Side-chain preferences of a nanobody modelled against a RelE/ParE family toxin

The starting design is a 118-residue nanobody that sets its three CDR loops against a helix and neighbouring residues of its target, a type II toxin-antitoxin system RelE/ParE family toxin from Gammaproteobacteria. All structures and binding effects described here are computed predictions, not laboratory measurements.

Target sequence: MKTVVETENFEKKSNKIWTESEKEDFITWIAVRYKDGDVISGAQGVRKVRWRQGHSGKSGGVRVIYFNYLDDGEVWLLDIYPKNQQDNIKPTDAKKLKGDAK

Starting design: QVKLEESGGGLVQAGGSLRLSCAASGSISSLNLVGWFRQAPGKEREFVADILSLTGNTYYADSVKGRFTIYRDNYKNTVYLQMNSLKPEDTAVYYCNAVHLRLKRQYWGQGTQVTVSS

Folding the sequences together gives this model.
Amino acid sequence: MKTVVETENFEKKSNKIWTESEKEDFITWIAVRYKDGDVISGAQGVRKVRWRQGHSGKSGGVRVIYFNYLDDGEVWLLDIYPKNQQDNIKPTDAKKLKGDAK
Amino acid sequence: QVKLEESGGGLVQAGGSLRLSCAASGSISSLNLVGWFRQAPGKEREFVADILSLTGNTYYADSVKGRFTIYRDNYKNTVYLQMNSLKPEDTAVYYCNAVHLRLKRQYWGQGTQVTVSS
């Protein structure tokens, strides 16, 4: 299992989107499934994964932006947004999130 | 310690159905994630499905979506994998996997063979 690290940006946004139970379930999943998200082309290994939001609001789930620092045994959660509010993150924005986090 | 015991495997014709069971020796509700993996001869172990304990959310590999269903029965302390419309390519040893987040532990069963004949 990997250690999951929340950035300040992720923590603030996820607290507005998820219940405690929803966040704990995602953290459990990404700690062991960190390889399952899609690599964002041109973003220096930053990944995205779609996550089903249980019941709050209507639809679509959320997208989580993250990076695997495998040498440190860590998964860094960089950003989260409801899918209906943002279609695709730009590779340059994903790269910036990684650079600002560490 | 948690022990996981799979059952329900066997031989079935293509198009048929099987239900796999994963029984836990401890409380299955204390396990944050329970799921299924499979391994065919000469291939790496691959993800099939999982279920999260707090929300009940489920996730499936693309190859099984619409055919397989994972669900949990807390009274029986068991997670099930209902496998419908089975294909020869579903032939594998199926392993139950569970995660305890707070203890940072994973548990694996010993596996159950599923064989789908054409």

Numbering is sequential along each chain and follows no antibody scheme. In CDR1, N32 hydrogen-bonds to target E24 and L33 rests on target W29. In CDR2, D50 pairs with target R33, L52 lies against target D25, W29 and W51, and L54 and T55 hydrogen-bond to target D25. Framework F37 and CDR3 N97 also meet target R33, while CDR3 V99 covers target M1, T28 and V32. This design is the first reference, the best design so far against which each candidate is judged.

Following the swap of L to W at position 33, predicted binding is greatly reduced. The binder's leucine sits against target W29, whereas the tryptophan variant cannot be placed reliably. The indole may be too large for this site.

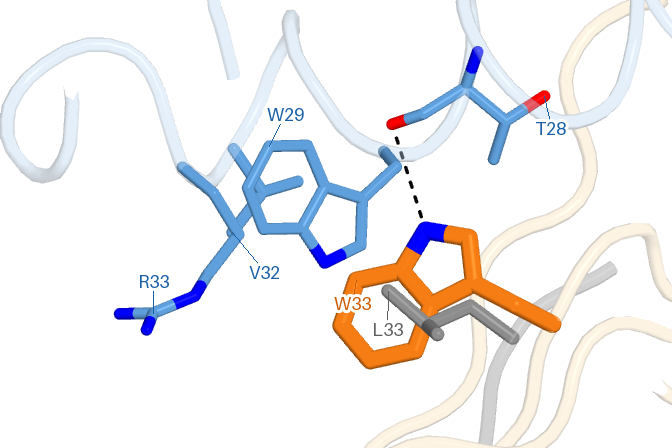
L to W at position 33 beside target T28, W29, V32 and R33, with the old side chain gray, the new one orange and target residues blue. Each close-up shows one of several predicted models, with close polar atoms joined by dashes; the discussion ignores those that don't recur across predictions.

The candidate with L to K at position 54 and T to L at position 58 is expected to bind about as well as the reference. K54 keeps the leucine's contacts with target S21, E24 and D25 and adds a salt bridge to E24, while position 58 stays peripheral. The cost of desolvating the charges may offset the new pairing. Neither swap is kept.

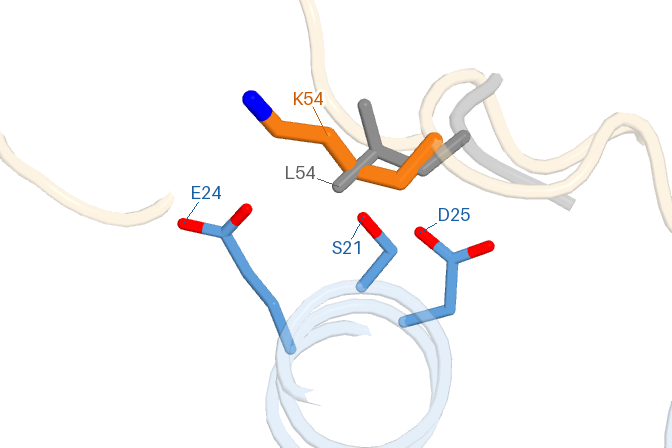
L to K at position 54 beside target S21, E24 and D25.

The prediction is that L to I at position 33 weakens binding. Leucine's contact with target W29 gives way to an uncertain pose. Isoleucine is the same size but branches nearer the backbone, which suggests that shape matters here as well as hydrophobicity.

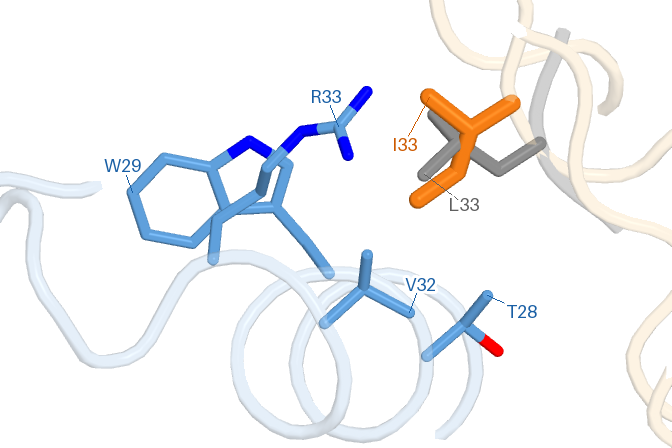
L to I at position 33 beside target T28, W29, V32 and R33.

Per the model, binding after L to E at position 101 moves neither up nor down appreciably. Glutamate still touches target T28 but leaves target E24, and binder N57 loses its hydrogen bond to the backbone of target R52. The contacts do not explain why these losses are tolerated. The reference stands.

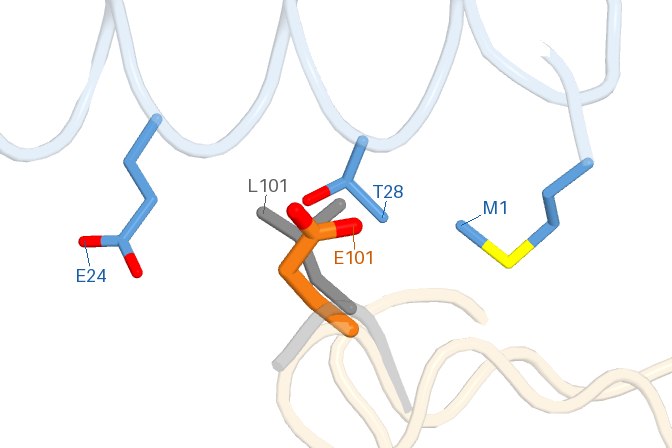
L to E at position 101 beside target M1, E24 and T28.

With L to K at position 52 and S to R at position 53, the binder's hold is predicted to loosen sharply. In the reference, L52 spans target D25, W29 and W51, and S53 only grazes that aspartate. No dependable pose emerges for the candidate. A charge between two tryptophans may be costly, although the arginine could also be responsible.

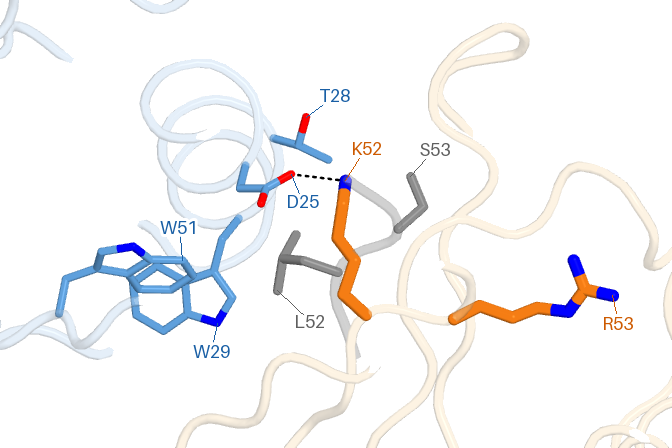
L to K at position 52 and S to R at position 53 beside target D25, T28, W29 and W51.

After L to F at position 33 and S to D at position 53, modelled binding is reduced. The new arrangement is unresolved. Phenylalanine may fit target W29 less well than leucine does, and aspartate may be repelled by target D25, which the serine just reaches.

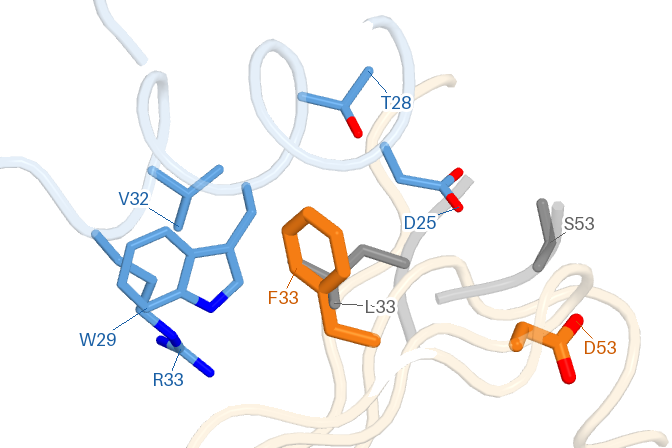
L to F at position 33 and S to D at position 53 beside target D25, T28, W29, V32 and R33.

The candidate combining L to G at position 33 with T to S at position 55 is predicted to bind less avidly than the reference. Its placement is uncertain, but both swaps remove packing surface. Glycine offers no side chain to target W29, and serine lacks the methyl of a threonine that lies against target E22 and D25.

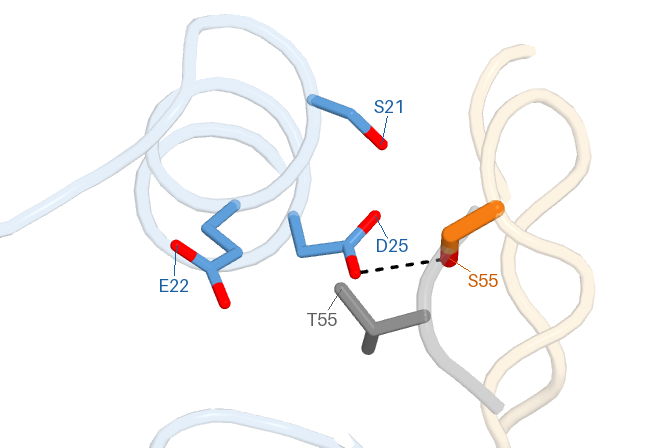
T to S at position 55 beside target S21, E22 and D25.

The expectation is that L to V at position 33, with L to A at position 54, weakens binding severely. Both leucines are shortened, one facing target W29 and the other target S21, E24 and D25, and no reliable complex results. Valine branches as isoleucine does and may share its difficulty, though the two swaps cannot be separated.

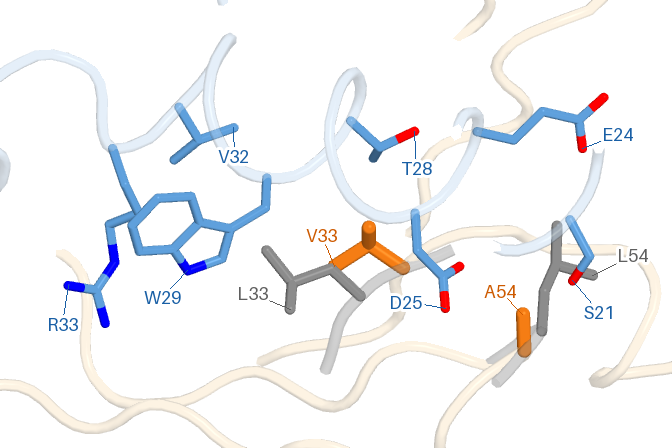
L to A at position 54 and L to V at position 33 beside target S21, E24, D25, T28, W29, V32 and R33.

Computed binding after L to D at position 54 and R to N at position 105 moves downward. R105 scarcely reaches target M1, whereas L54 lies directly against target E24 and D25. Repulsion from those acids is a plausible cause, but there is no trustworthy pose to confirm it.

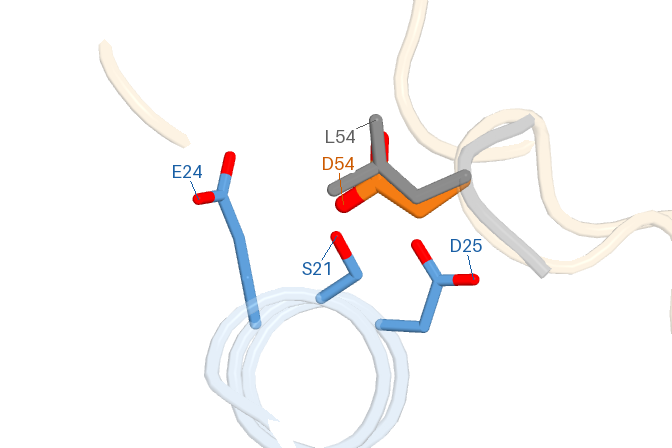
L to D at position 54, laid onto the earlier design's pose, beside target S21, E24 and D25.

With R to H at position 105, the binder's grip is expected to stay much the same. Either side chain only brushes target M1, so the position appears to contribute little. The arginine is retained.

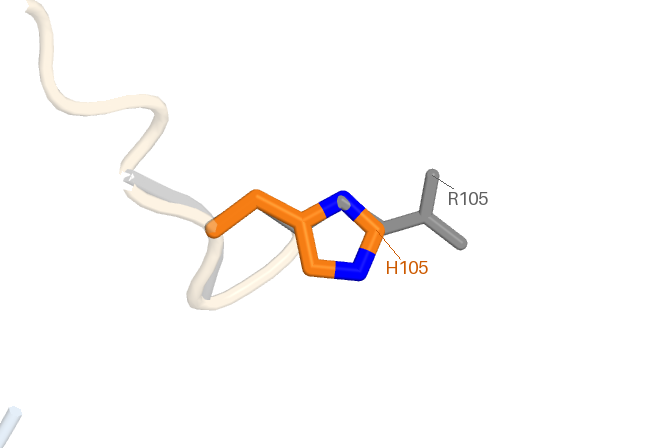
R to H at position 105, with no target residue close enough to be drawn.

Following K to H at position 104, predicted binding is enhanced. The lysine hardly engages target M1 and T3, but the histidine settles against M1. A compact, largely neutral ring probably suits methionine better than a flexible, charged chain does. This candidate becomes the reference.

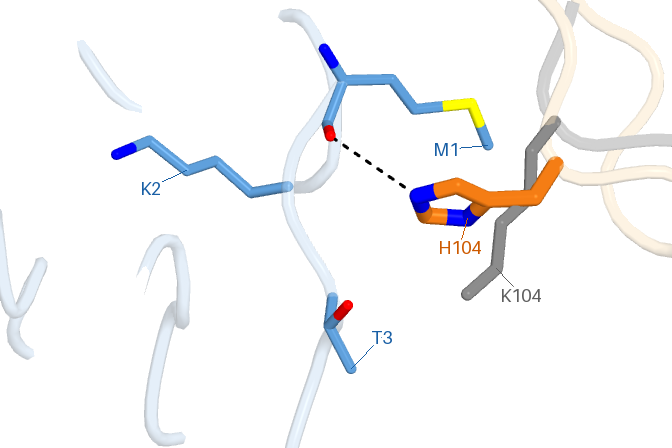
K to H at position 104 beside target M1, K2 and T3.

The candidate with L to F at position 33 and H to V at position 104 is expected to bind far less avidly than the new reference. There, L33 touches target T28 and W29 and H104 touches target M1, while here the binder finds no convincing position. Two useful contacts are probably disturbed at once.

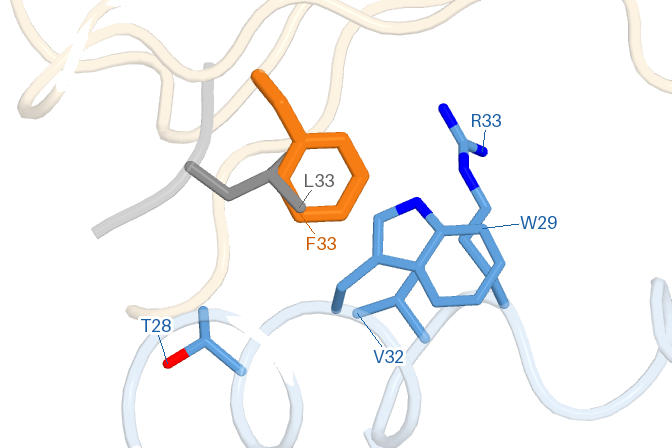
L to F at position 33 beside target T28, W29, V32 and R33.

The model suggests that Y to A at position 59, with H to L at position 104, weakens binding. The tyrosine lies on target W51 and hydrogen-bonds to the backbone of target R52, whereas alanine makes no lasting contact. L104 keeps only a trace of the histidine's contact with target M1. Either loss could account for the decline.

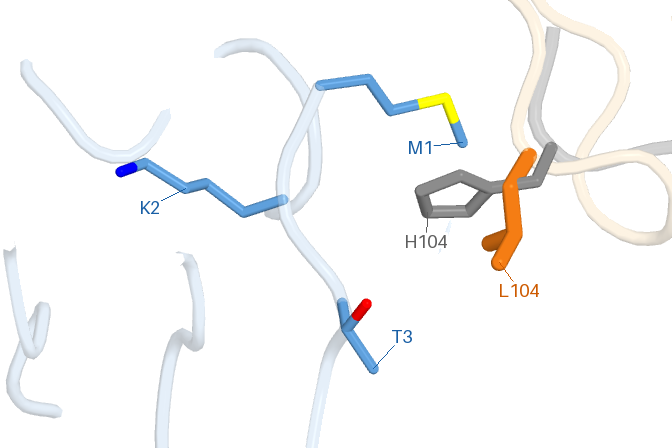
H to L at position 104 beside target M1, K2 and T3.

Per the model, binding after N to D at position 32 and G to L at position 56 moves steeply downward. N32 hydrogen-bonds to target E24 and touches target T28, and G56 skirts target D25. The candidate has no well-defined pose. Aspartate might repel E24 of the target, and leucine might crowd or distort CDR2.

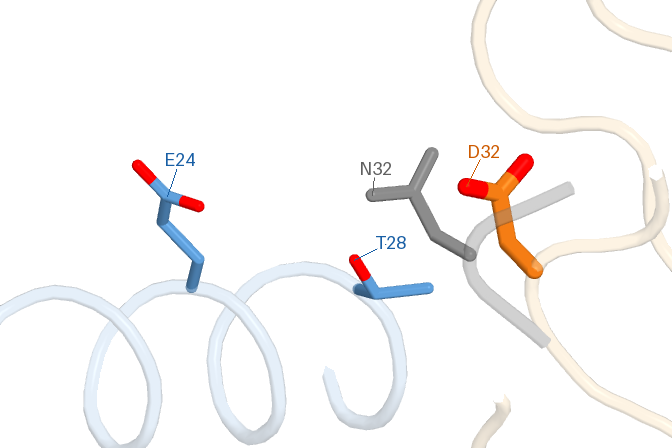
N to D at position 32 beside target E24 and T28.

When T to F at position 55 and N to Q at position 57 are present, the predicted hold loosens. Phenylalanine still touches target E22 but gives up the threonine's hydrogen bonds to target D25. Position 57 trades a hydrogen bond to the backbone of target H55 for contact with target R52. Binder L54 also loses its contact with target E24 and its backbone bond to target D25, so the broken network around that aspartate is a likely cause.

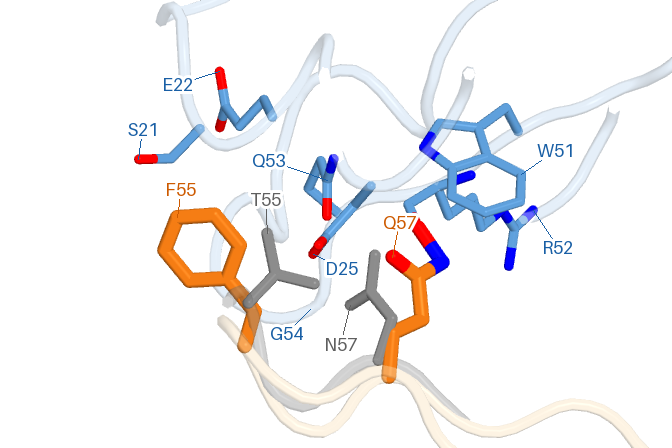
T to F at position 55 and N to Q at position 57 beside target S21, E22, D25, W51, R52, Q53 and G54.

After H to S at position 100 and L to R at position 101, computed binding is enhanced. Position 100 remains marginal. Where L101 touches target E24 and I27, arginine extends along target M1, I27 and T28, forms a salt bridge with target E24 and hydrogen-bonds to its backbone. Binder N97 regains a hydrogen bond to target R33 that the reference lacks, while binder N32 loses its bond to target E24. The arginine seems the likelier contributor, but it is not tested alone. Both swaps enter the reference.

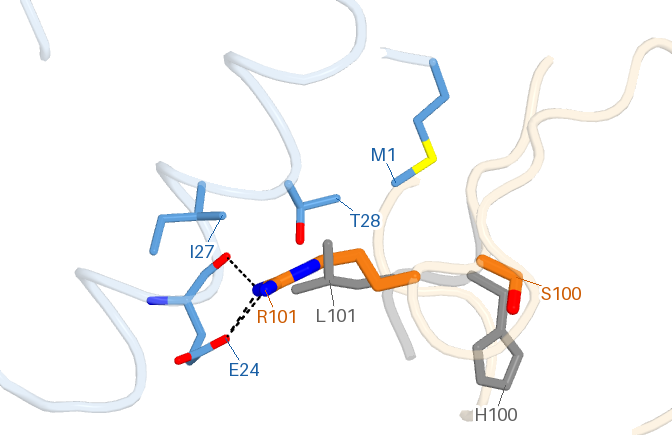
L to R at position 101 and H to S at position 100 beside target M1, E24, I27 and T28.

The candidate with L to G at position 54 and Q to E at position 106 is predicted to bind more avidly than the reference. Glycine gives up the leucine's packing, but backbone hydrogen bonds now link it to target S21 as well as D25. E106 stays against target V32 and adds a salt bridge to target R33.

Elsewhere, binder D50 moves its salt bridge from target R33 to target R52, L52 reaches target T28, and H104 hydrogen-bonds to the backbone of target M1. Binder Y59 leaves target W51, and R101 loses its bond to the backbone of target E24. The gain may reflect this wider resettling and belongs to the two swaps jointly. Both are carried forward.

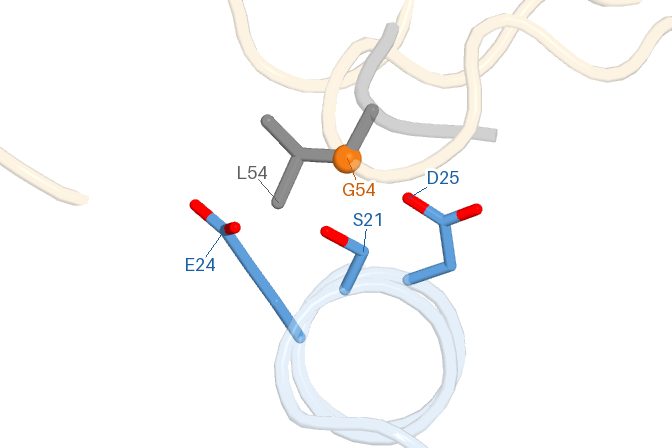
L to G at position 54 beside target S21, E24 and D25.

The prediction is that L to Q at position 33, with N to R at position 97, weakens binding greatly. No secure pose is found. Glutamine puts a polar amide where leucine meets target W29, and arginine replaces a hydrogen-bond partner of target R33 with a like charge. Either could be disruptive.

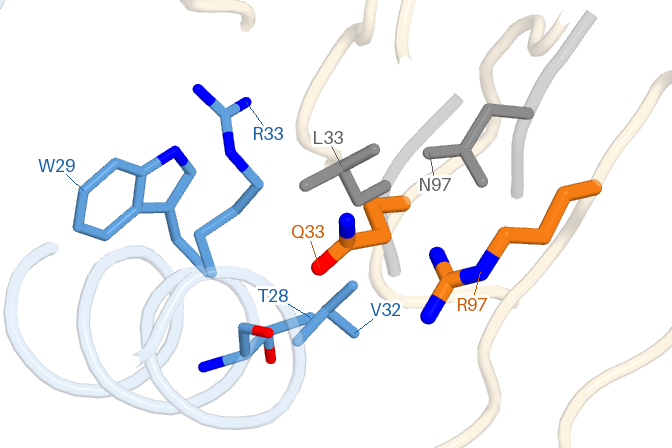
L to Q at position 33 and N to R at position 97 beside target T28, W29, V32 and R33.

The best design overall therefore differs from the start by carrying G54, S100, R101, H104 and E106. It is predicted to bind far better than the starting design, and its interface is modelled with confidence.

Final design: QVKLEESGGGLVQAGGSLRLSCAASGSISSLNLVGWFRQAPGKEREFVADILSGTGNTYYADSVKGRFTIYRDNYKNTVYLQMNSLKPEDTAVYYCNAVSRRLHREYWGQGTQVTVSS

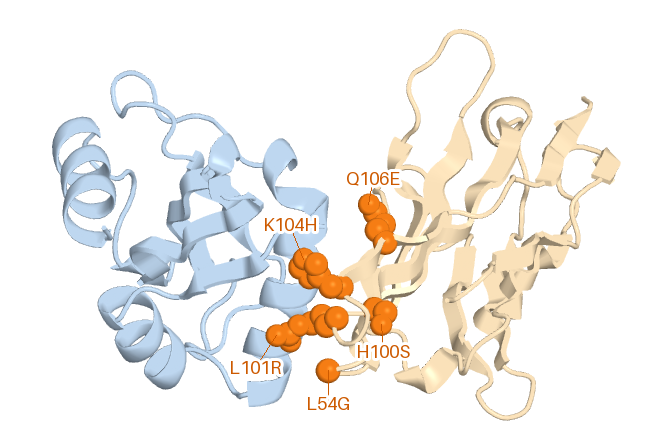
The whole final complex, with the target pale blue, the binder pale orange and the side chains that differ from the start as orange spheres.

The predictions favour a binder with a closely fitted hydrophobic centre: L33 on target W29, L52 on target T28 and W51, and V99 (never varied) on target M1, T28 and V32. Every candidate that replaces L33 fares worse, although only tryptophan and isoleucine are tested alone. At the acidic end of the target helix, the predictions favour hydrogen bonds to D25 from binder T55 and through the backbone at position 54, where glycine suffices.

In CDR3, they favour histidine at position 104 against target M1, the only gain traced to a single swap. Arginine at position 101 appears useful for its reach along target M1, I27 and T28, since its salt bridge does not persist in the final model. Target R33 is best served by aromatic, polar and acidic partners, here binder F37, N97 and E106. On the weaker evidence of paired swaps, the predictions discourage aspartate at binder positions 32, 53 and 54 near target E24 and D25, positive charge at binder positions 52, 53 and 97, bulk at 55 and 56, and removal of the tyrosine at 59.